# Interface mutations in a minibinder against a BON domain-containing protein

The target was a BON domain-containing protein from Hyphomicrobiales, possibly a single domain of it.

Target sequence: MGSYREDVRTQVLNALHWDVAVPRHRVAVEVKDGWVTMSGQVDLPYQRQCAESDVRHVPGVVGVINQIRLPGETAQGASSGI

Starting minibinder sequence: SRVEEARREFYIIKEEKGIEAAAVAQLRLVKEGKADVFLRVVEEPDEQIRREMESFLGPGNFAEIIEKAREQQ

Predicted structure:
Amino acid sequence: MGSYREDVRTQVLNALHWDVAVPRHRVAVEVKDGWVTMSGQVDLPYQRQCAESDVRHVPGVVGVINQIRLPGETAQGASSGI
Amino acid sequence: SRVEEARREFYIIKEEKGIEAAAVAQLRLVKEGKADVFLRVVEEPDEQIRREMESFLGPGNFAEIIEKAREQQ
């Protein structure tokens, strides 16, 4: 159906897959209307940041909602990082 | 050489921005198609960059990163 056009979701998954800085098995993505929501849990801040950077560089991505958590973060967000 | 330049960059970035930024810069070598350079940097005889990266990234993350880099070589 959309396999003959470069699907934004497929390109996002590929971008994350090829980046050794991203633990691909710990990050889930959802794509809707060009908006990418990332979720999961990683060990270190750089992993979360690299995942976001990879996704933002995919053509067709309008925006990124980064919900990847670090150990000890609560549902109220990552206030400790700021 | 490119390996020597990558080593120098690691230390410059570490001094300016810290170990996380320096480690990420090394990992970007793989993304840029320079996995061979990255592997030589972390397998160097003096092992200092390898030890610092392994300590920061964690042994499990580091081992996985090395495995992935070898697959892209």
């Amino acid at each position: 159906m959309g396999s003959y056009r470069e699907d934004v979701r497929t390109q996002v998954l590929n971008a994350l897959h090829w980046d050794v800085a991203v633990p691909r098995h710990r990050v889930a993505v959802e794509v809707k209307d060009g908006w990418v929501t990332m979720s999961g849990q990683v060990d270190l801040p750089y992993q979360r940041q690299c995942a976001e950077s990879d996704v933002r560089h995919v053509p067709g991505v309008v925006g990124v909602i980064n919900q990847i958590r670090l150990p000890g973060e609560t549902a109220q967000g990552a206030s400790s990082g700021i | 050489s490119r390996v020597e330049e990558a080593r120098r960059e690691f230390y410059i970035i570490k001094e300016e921005k810290g170990i996380e930024a320096a480690a990420v810069a090394q990992l970007r070598l793989v993304k840029e198609g320079k996995a061979d350079v990255f592997l030589r940097v972390v397998e160097e005889p003096d092992e200092q960059i390898r030890r610092e990266m392994e300590s920061f990234l964690g042994p499990g993350n580091f081992a996985e990163i090395i495995e992935k880099a070898r697959e892209q070589q």

Every structure and binding verdict here came from computation, not experiment.

## Binder positions 57 and 61, near target D43 and Y46

Round 1 introduced N61D in binder helix 5, where the asparagine had hydrogen-bonded to target D43. By the model, the variant was less likely to bind than the starting design, which remained the running best. D61 formed a salt bridge with target R26 and a hydrogen bond with target H25, but lay near the negatively charged D43. The pose shifted: among other changes, binder E20 lost its hold on target Y46, binder L27 left target V20, and binder K31 paired with target D19. Repulsion between the carboxylates may have prompted the rearrangement.

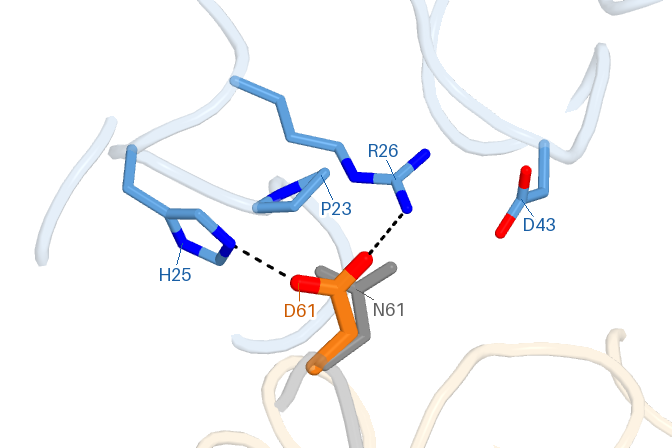
Binder N61D near target P23, H25, R26 and D43, with the old binder laid onto the new pose, the old side chain in gray, the new one in orange and target residues in blue. Throughout, dashed lines are the polar contacts of just the one model drawn; some don't hold up in repeat predictions, and the text doesn't count them.

Round 2 made L57I in binder helix 4, replacing a leucine that rested against target Y46. The model judged this variant far less likely to bind, and it was dropped. No reliable arrangement of the complex emerged, so there were no contacts to explain the result. Isoleucine branches closer to the backbone than leucine, a difference that this particular sequence background may have accommodated poorly.

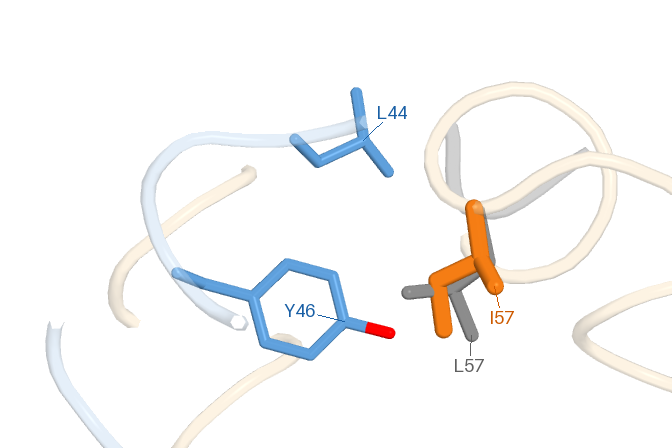
Binder L57I, overlaid on the earlier design's pose, beside target L44 and Y46.

In round 3, N61Q lengthened the binder side chain that hydrogen-bonded to target D43 by one methylene. Binding became far less likely in the prediction, and the starting design was retained. The model could not place the variant with confidence. Since the amide group was preserved, the starting interface may have been sensitive to its reach or flexibility.

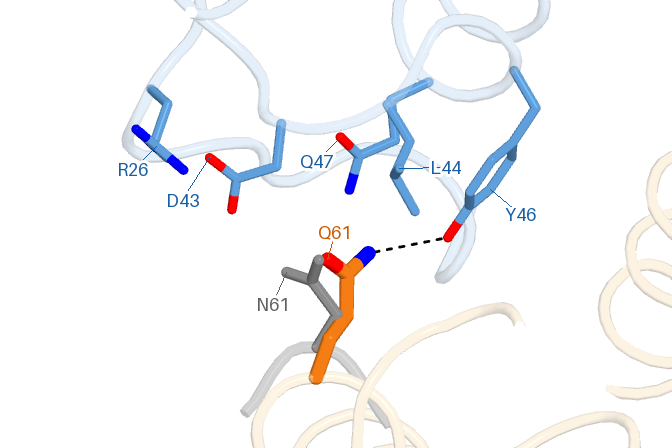
Binder N61Q with target R26, D43, L44, Y46 and Q47.

## Around the target aromatics W18 and Y46

Round 4 tested Q72M near the end of binder helix 5, where glutamine lay against target W18 and hydrogen-bonded to its backbone. The variant was about as likely to bind as the running best, by the model, and was not adopted. Methionine kept the contact with W18 but lost the hydrogen bond. A flexible nonpolar chain suits a tryptophan surface, which may have offset that loss.

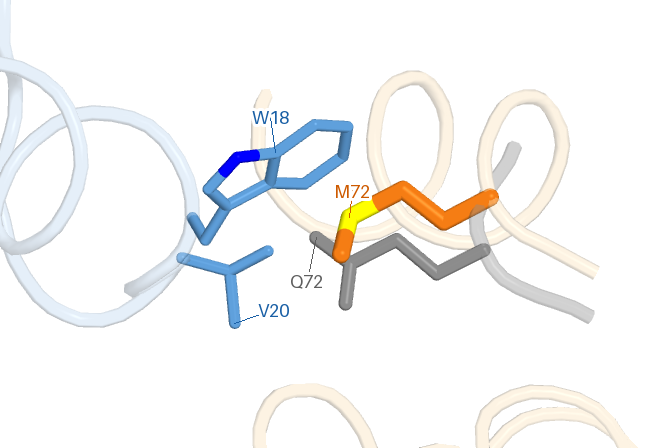
Binder Q72M beside target W18 and V20.

Round 5 placed an aromatic ring at the binder leucine that touched target Y46, through L57Y. This design was far less likely to bind according to the model and was discarded. It yielded no dependable pose. Aromatic rings can stack favorably, but here a larger, rigid side chain with a polar tip may not have fitted beside Y46.

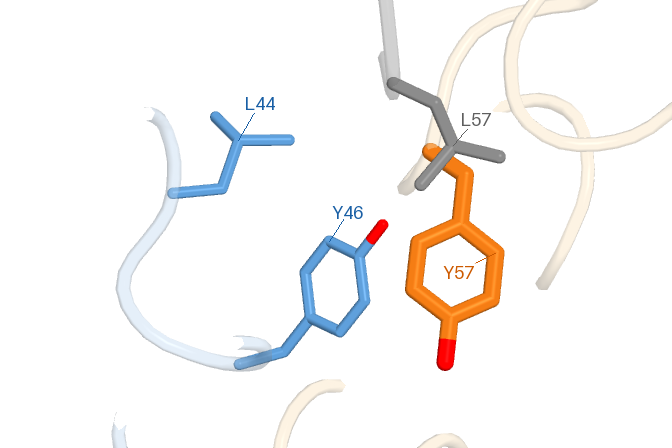
Binder L57Y beside target L44 and Y46.

Round 6 combined P59A and Q72R in binder helix 5. P59 had no consistent contact with the target, while Q72 touched target W18 and bonded to its backbone. The model found the pair more likely to bind, and it became the running best. A59 likewise made no lasting contact, whereas R72 preserved the W18 interactions and added a hydrogen bond to the backbone of target H17. Arginine's reach may have helped, as may alanine's preference for helices, but neither mutation was tested alone.

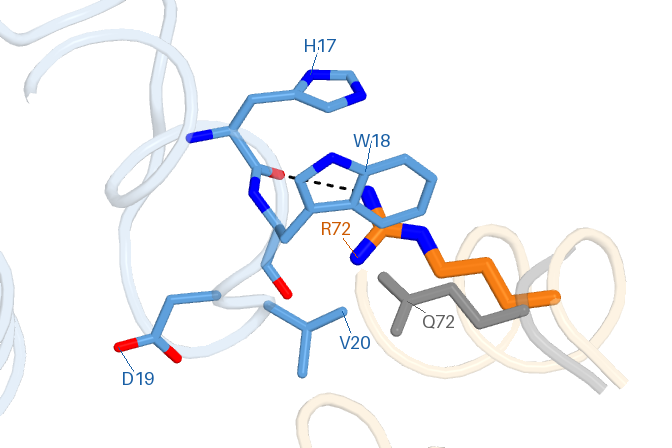
Binder Q72R with target H17, W18, D19 and V20.

## The target loops carrying D43 and V20

Round 7 applied N61D to the new running best, in which binder N61 still hydrogen-bonded to target D43. The result was far less likely to bind, by the model, so asparagine stayed. D61 again formed a salt bridge with target R26 while sitting close to D43. In this background, the salt bridge apparently did not make up for replacing a hydrogen-bond donor with a negative charge beside an acid.

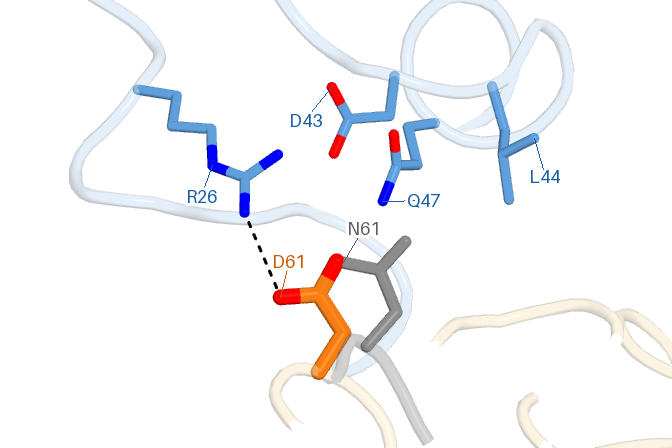
Binder N61D with target R26, D43, L44 and Q47.

Round 8 made L27F in binder helix 2, at a leucine then touching target A21 and Y46. The model rated the variant less likely to bind, and it was set aside. Phenylalanine kept those contacts and also reached target V20, but binder R72 lost its hydrogen bond to the backbone of target W18. The larger ring may have nudged this stretch of the target out of its fit with helix 5.

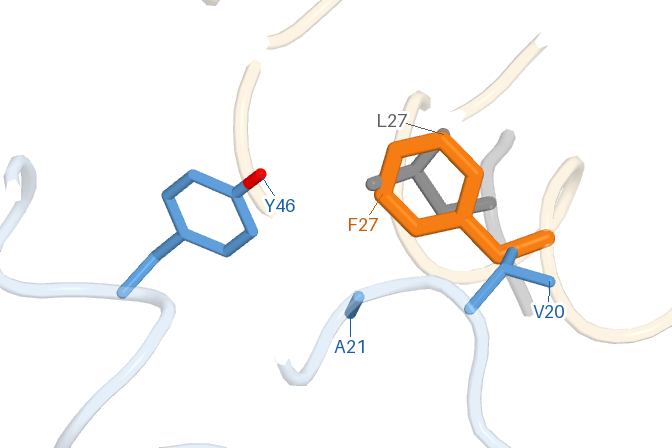
Binder L27F among target V20, A21 and Y46.

In round 9, K68R replaced a lysine in binder helix 5 that lay against target V20. By the model, this made binding more likely, and the mutation joined P59A and Q72R in the running best. Arginine retained the V20 contact and hydrogen-bonded to the backbone of target H17, D19, V20 and V22. Because the charge was unchanged, the gain probably came from the guanidinium group, whose spread of donors can engage backbone carbonyls more broadly than a lysine amine.

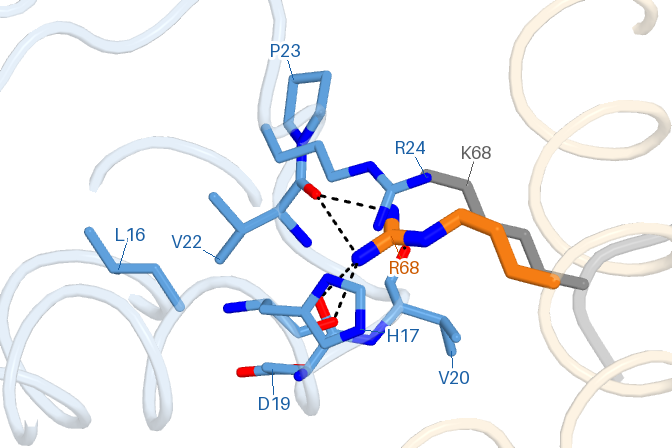
Binder K68R with target L16, H17, D19, V20, V22, P23 and R24.

Round 10 tried L27W, at a point when the binder leucine contacted target V20 and A21. The variant came out far less likely to bind in the model and was not kept. No trustworthy pose was obtained. Together with the phenylalanine result, this suggested limited room at position 27, with the penalty growing as the ring grew.

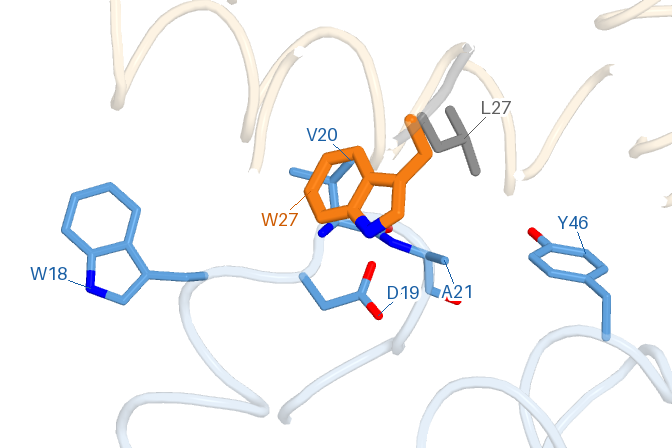
Binder L27W, overlaid on the earlier design's pose, near target W18, D19, V20, A21 and Y46.

## The contact faces of binder helices 4 and 5

Round 11 paired F56D with L57F, changing neighboring binder residues that both leaned on target Y46. The model considered the double mutant far less likely to bind, leaving the running best unchanged. Its position on the target was unresolved. Aspartate put a charge into a nonpolar contact and phenylalanine added bulk where tyrosine had fared poorly, so either or both could have been responsible.

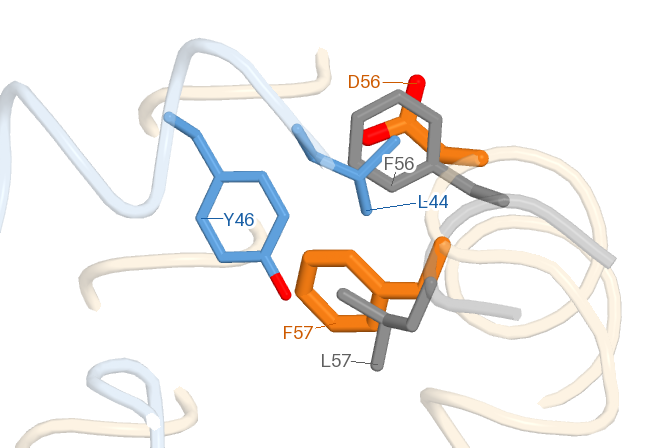
Binder F56D and L57F beside target L44 and Y46.

Round 12 introduced R68A and R72K together. Binder R68 had touched target V20 and bonded to the backbone of H17, D19, V20 and V22, while binder R72 had touched target W18 and bonded to the backbone of H17 and W18. Binding was far less likely, by the model, and both arginines were retained. A68 still met V20, and K72 met W18 and V20, but their backbone hydrogen bonds were gone and the lysine sat near the positive charge of target R24. The lost bonds were a plausible cause, although the two mutations' shares could not be separated.

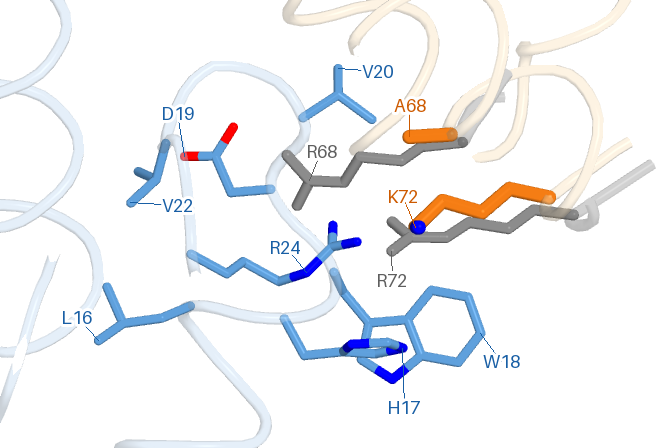
Binder R68A and R72K with target H17, W18, D19, V20, V22 and R24.

Round 13 combined N61Y and E64Q in binder helix 5, where N61 bonded to target D43 and E64 only grazed target H25. The model scored this design as far less likely to bind, and it went no further. Without a credible pose, the cause remained open. Tyrosine may have crowded a small polar site, but removal of the charge at position 64 could also have mattered.

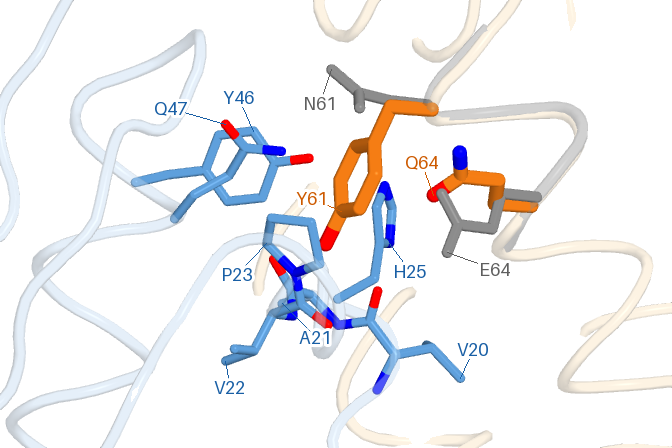
Binder N61Y and E64Q, overlaid on the earlier design's pose, near target V20, A21, V22, P23, H25, Y46 and Q47.

Round 14 repeated N61Q at the binder's hydrogen bond to target D43, now alongside P59A, K68R and Q72R. The predicted likelihood of binding was about unchanged, and the running best kept N61. Glutamine bonded to target D43 and Q47. Elsewhere, target R24 gained a contact with binder R68 and a salt bridge with binder E71, while binder K31 left target D19 and binder R72 lost its bond to target H17. The contrast with round 3 suggested that a better-anchored interface could absorb the longer amide.

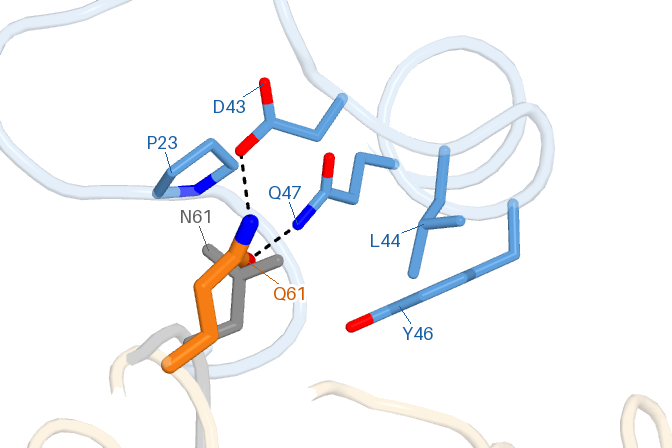
Binder N61Q with target P23, D43, L44, Y46 and Q47.

Round 15 applied L57I to the same running best, whose leucine still rested on target Y46. This time the variant was more likely to bind, by the model, and it became the running best. Isoleucine kept the Y46 contact, and the differences appeared elsewhere. Binder E64 and R68 came against target R24, with E64 also bonding to its backbone, while binder K31 lost contact with target D19 and R68 lost its bond to the backbone of target V20. The altered branching may have subtly reseated the binder, although the local contacts did not explain the reversal from round 2.

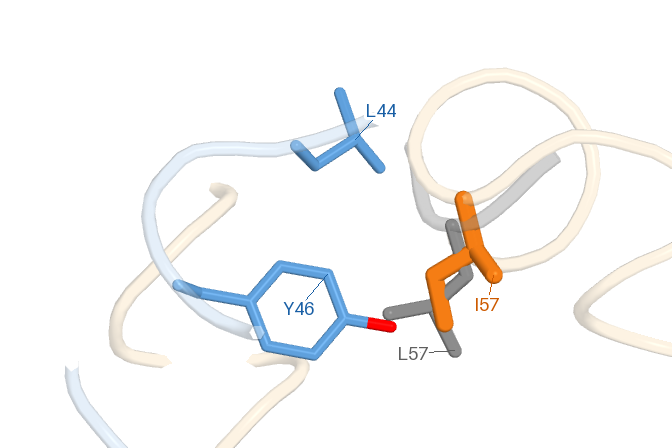
Binder L57I beside target L44 and Y46.

Round 16 tested N61D in the design carrying I57, again replacing the binder amide bonded to target D43. The model found it about equally likely to bind, and it was not carried forward. D61 formed a salt bridge with target R26 and remained close to D43, but now also hydrogen-bonded to target Q47. That bond, or firmer support from the surrounding interface, may have balanced the repulsion.

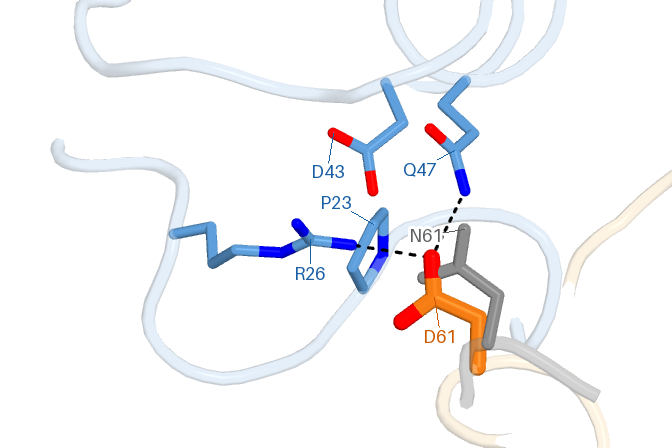
Binder N61D with target P23, R26, D43 and Q47.

Round 17 made R72M, replacing the binder arginine that lay against target W18 and bonded to its backbone. By the model, binding was about as likely as before, and the running best stood. Methionine gave up the hydrogen bond but touched both W18 and target V20. As in round 4, nonpolar contact seemed able to stand in for the polar interaction at this position.

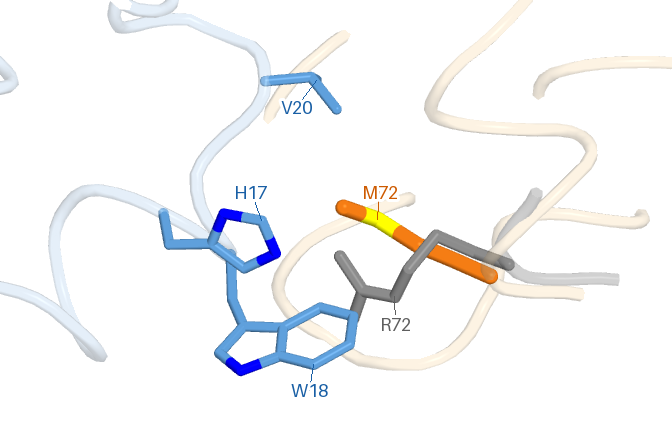
Binder R72M with target H17, W18 and V20.

## The interface as a whole

The best design overall came from round 15 and carried L57I, P59A, K68R and Q72R. By the model, it was far more likely to bind than the starting design, and its interface was predicted with confidence.

Final minibinder sequence: SRVEEARREFYIIKEEKGIEAAAVAQLRLVKEGKADVFLRVVEEPDEQIRREMESFIGAGNFAEIIERARERQ

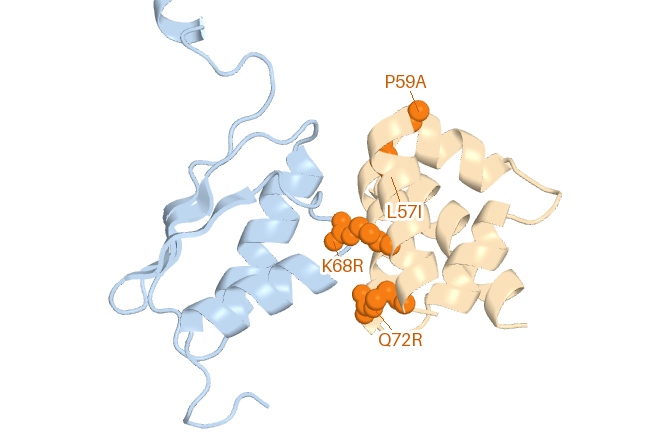
The whole final complex, with the target in pale blue, the binder in pale orange and side chains that differ from the start as orange spheres.

The predictions favored nonpolar cover for two target patches. Binder V24, L27, F56 and I57 surrounded target Y46, with F56 extending to target L44, while binder L27, V30 and I65 covered target V20. Leucine was preferred at binder position 27 and an aliphatic residue at 57, where isoleucine helped only after the other mutations were present.

Around these patches, the predictions favored arginine at binder position 68, donating hydrogen bonds to the backbone of target H17, D19 and V22. Asparagine was the most dependable choice at 61, opposite target D43. Position 72 accepted a long side chain against target W18, whether arginine, glutamine or methionine. Further polar contacts, never tested individually, linked binder E20 to the backbone of target Y46, binder K31 to target D54, and binder E64 and E71 to target R24.

The predictions disfavored aromatic rings at binder positions 27 and 57, as well as the pairs F56D with L57F, N61Y with E64Q, and R68A with R72K. Aspartate or glutamine at 61 was neutral at best and costly in earlier designs, so the value of a side chain on this target appeared to depend on the interface already built around it.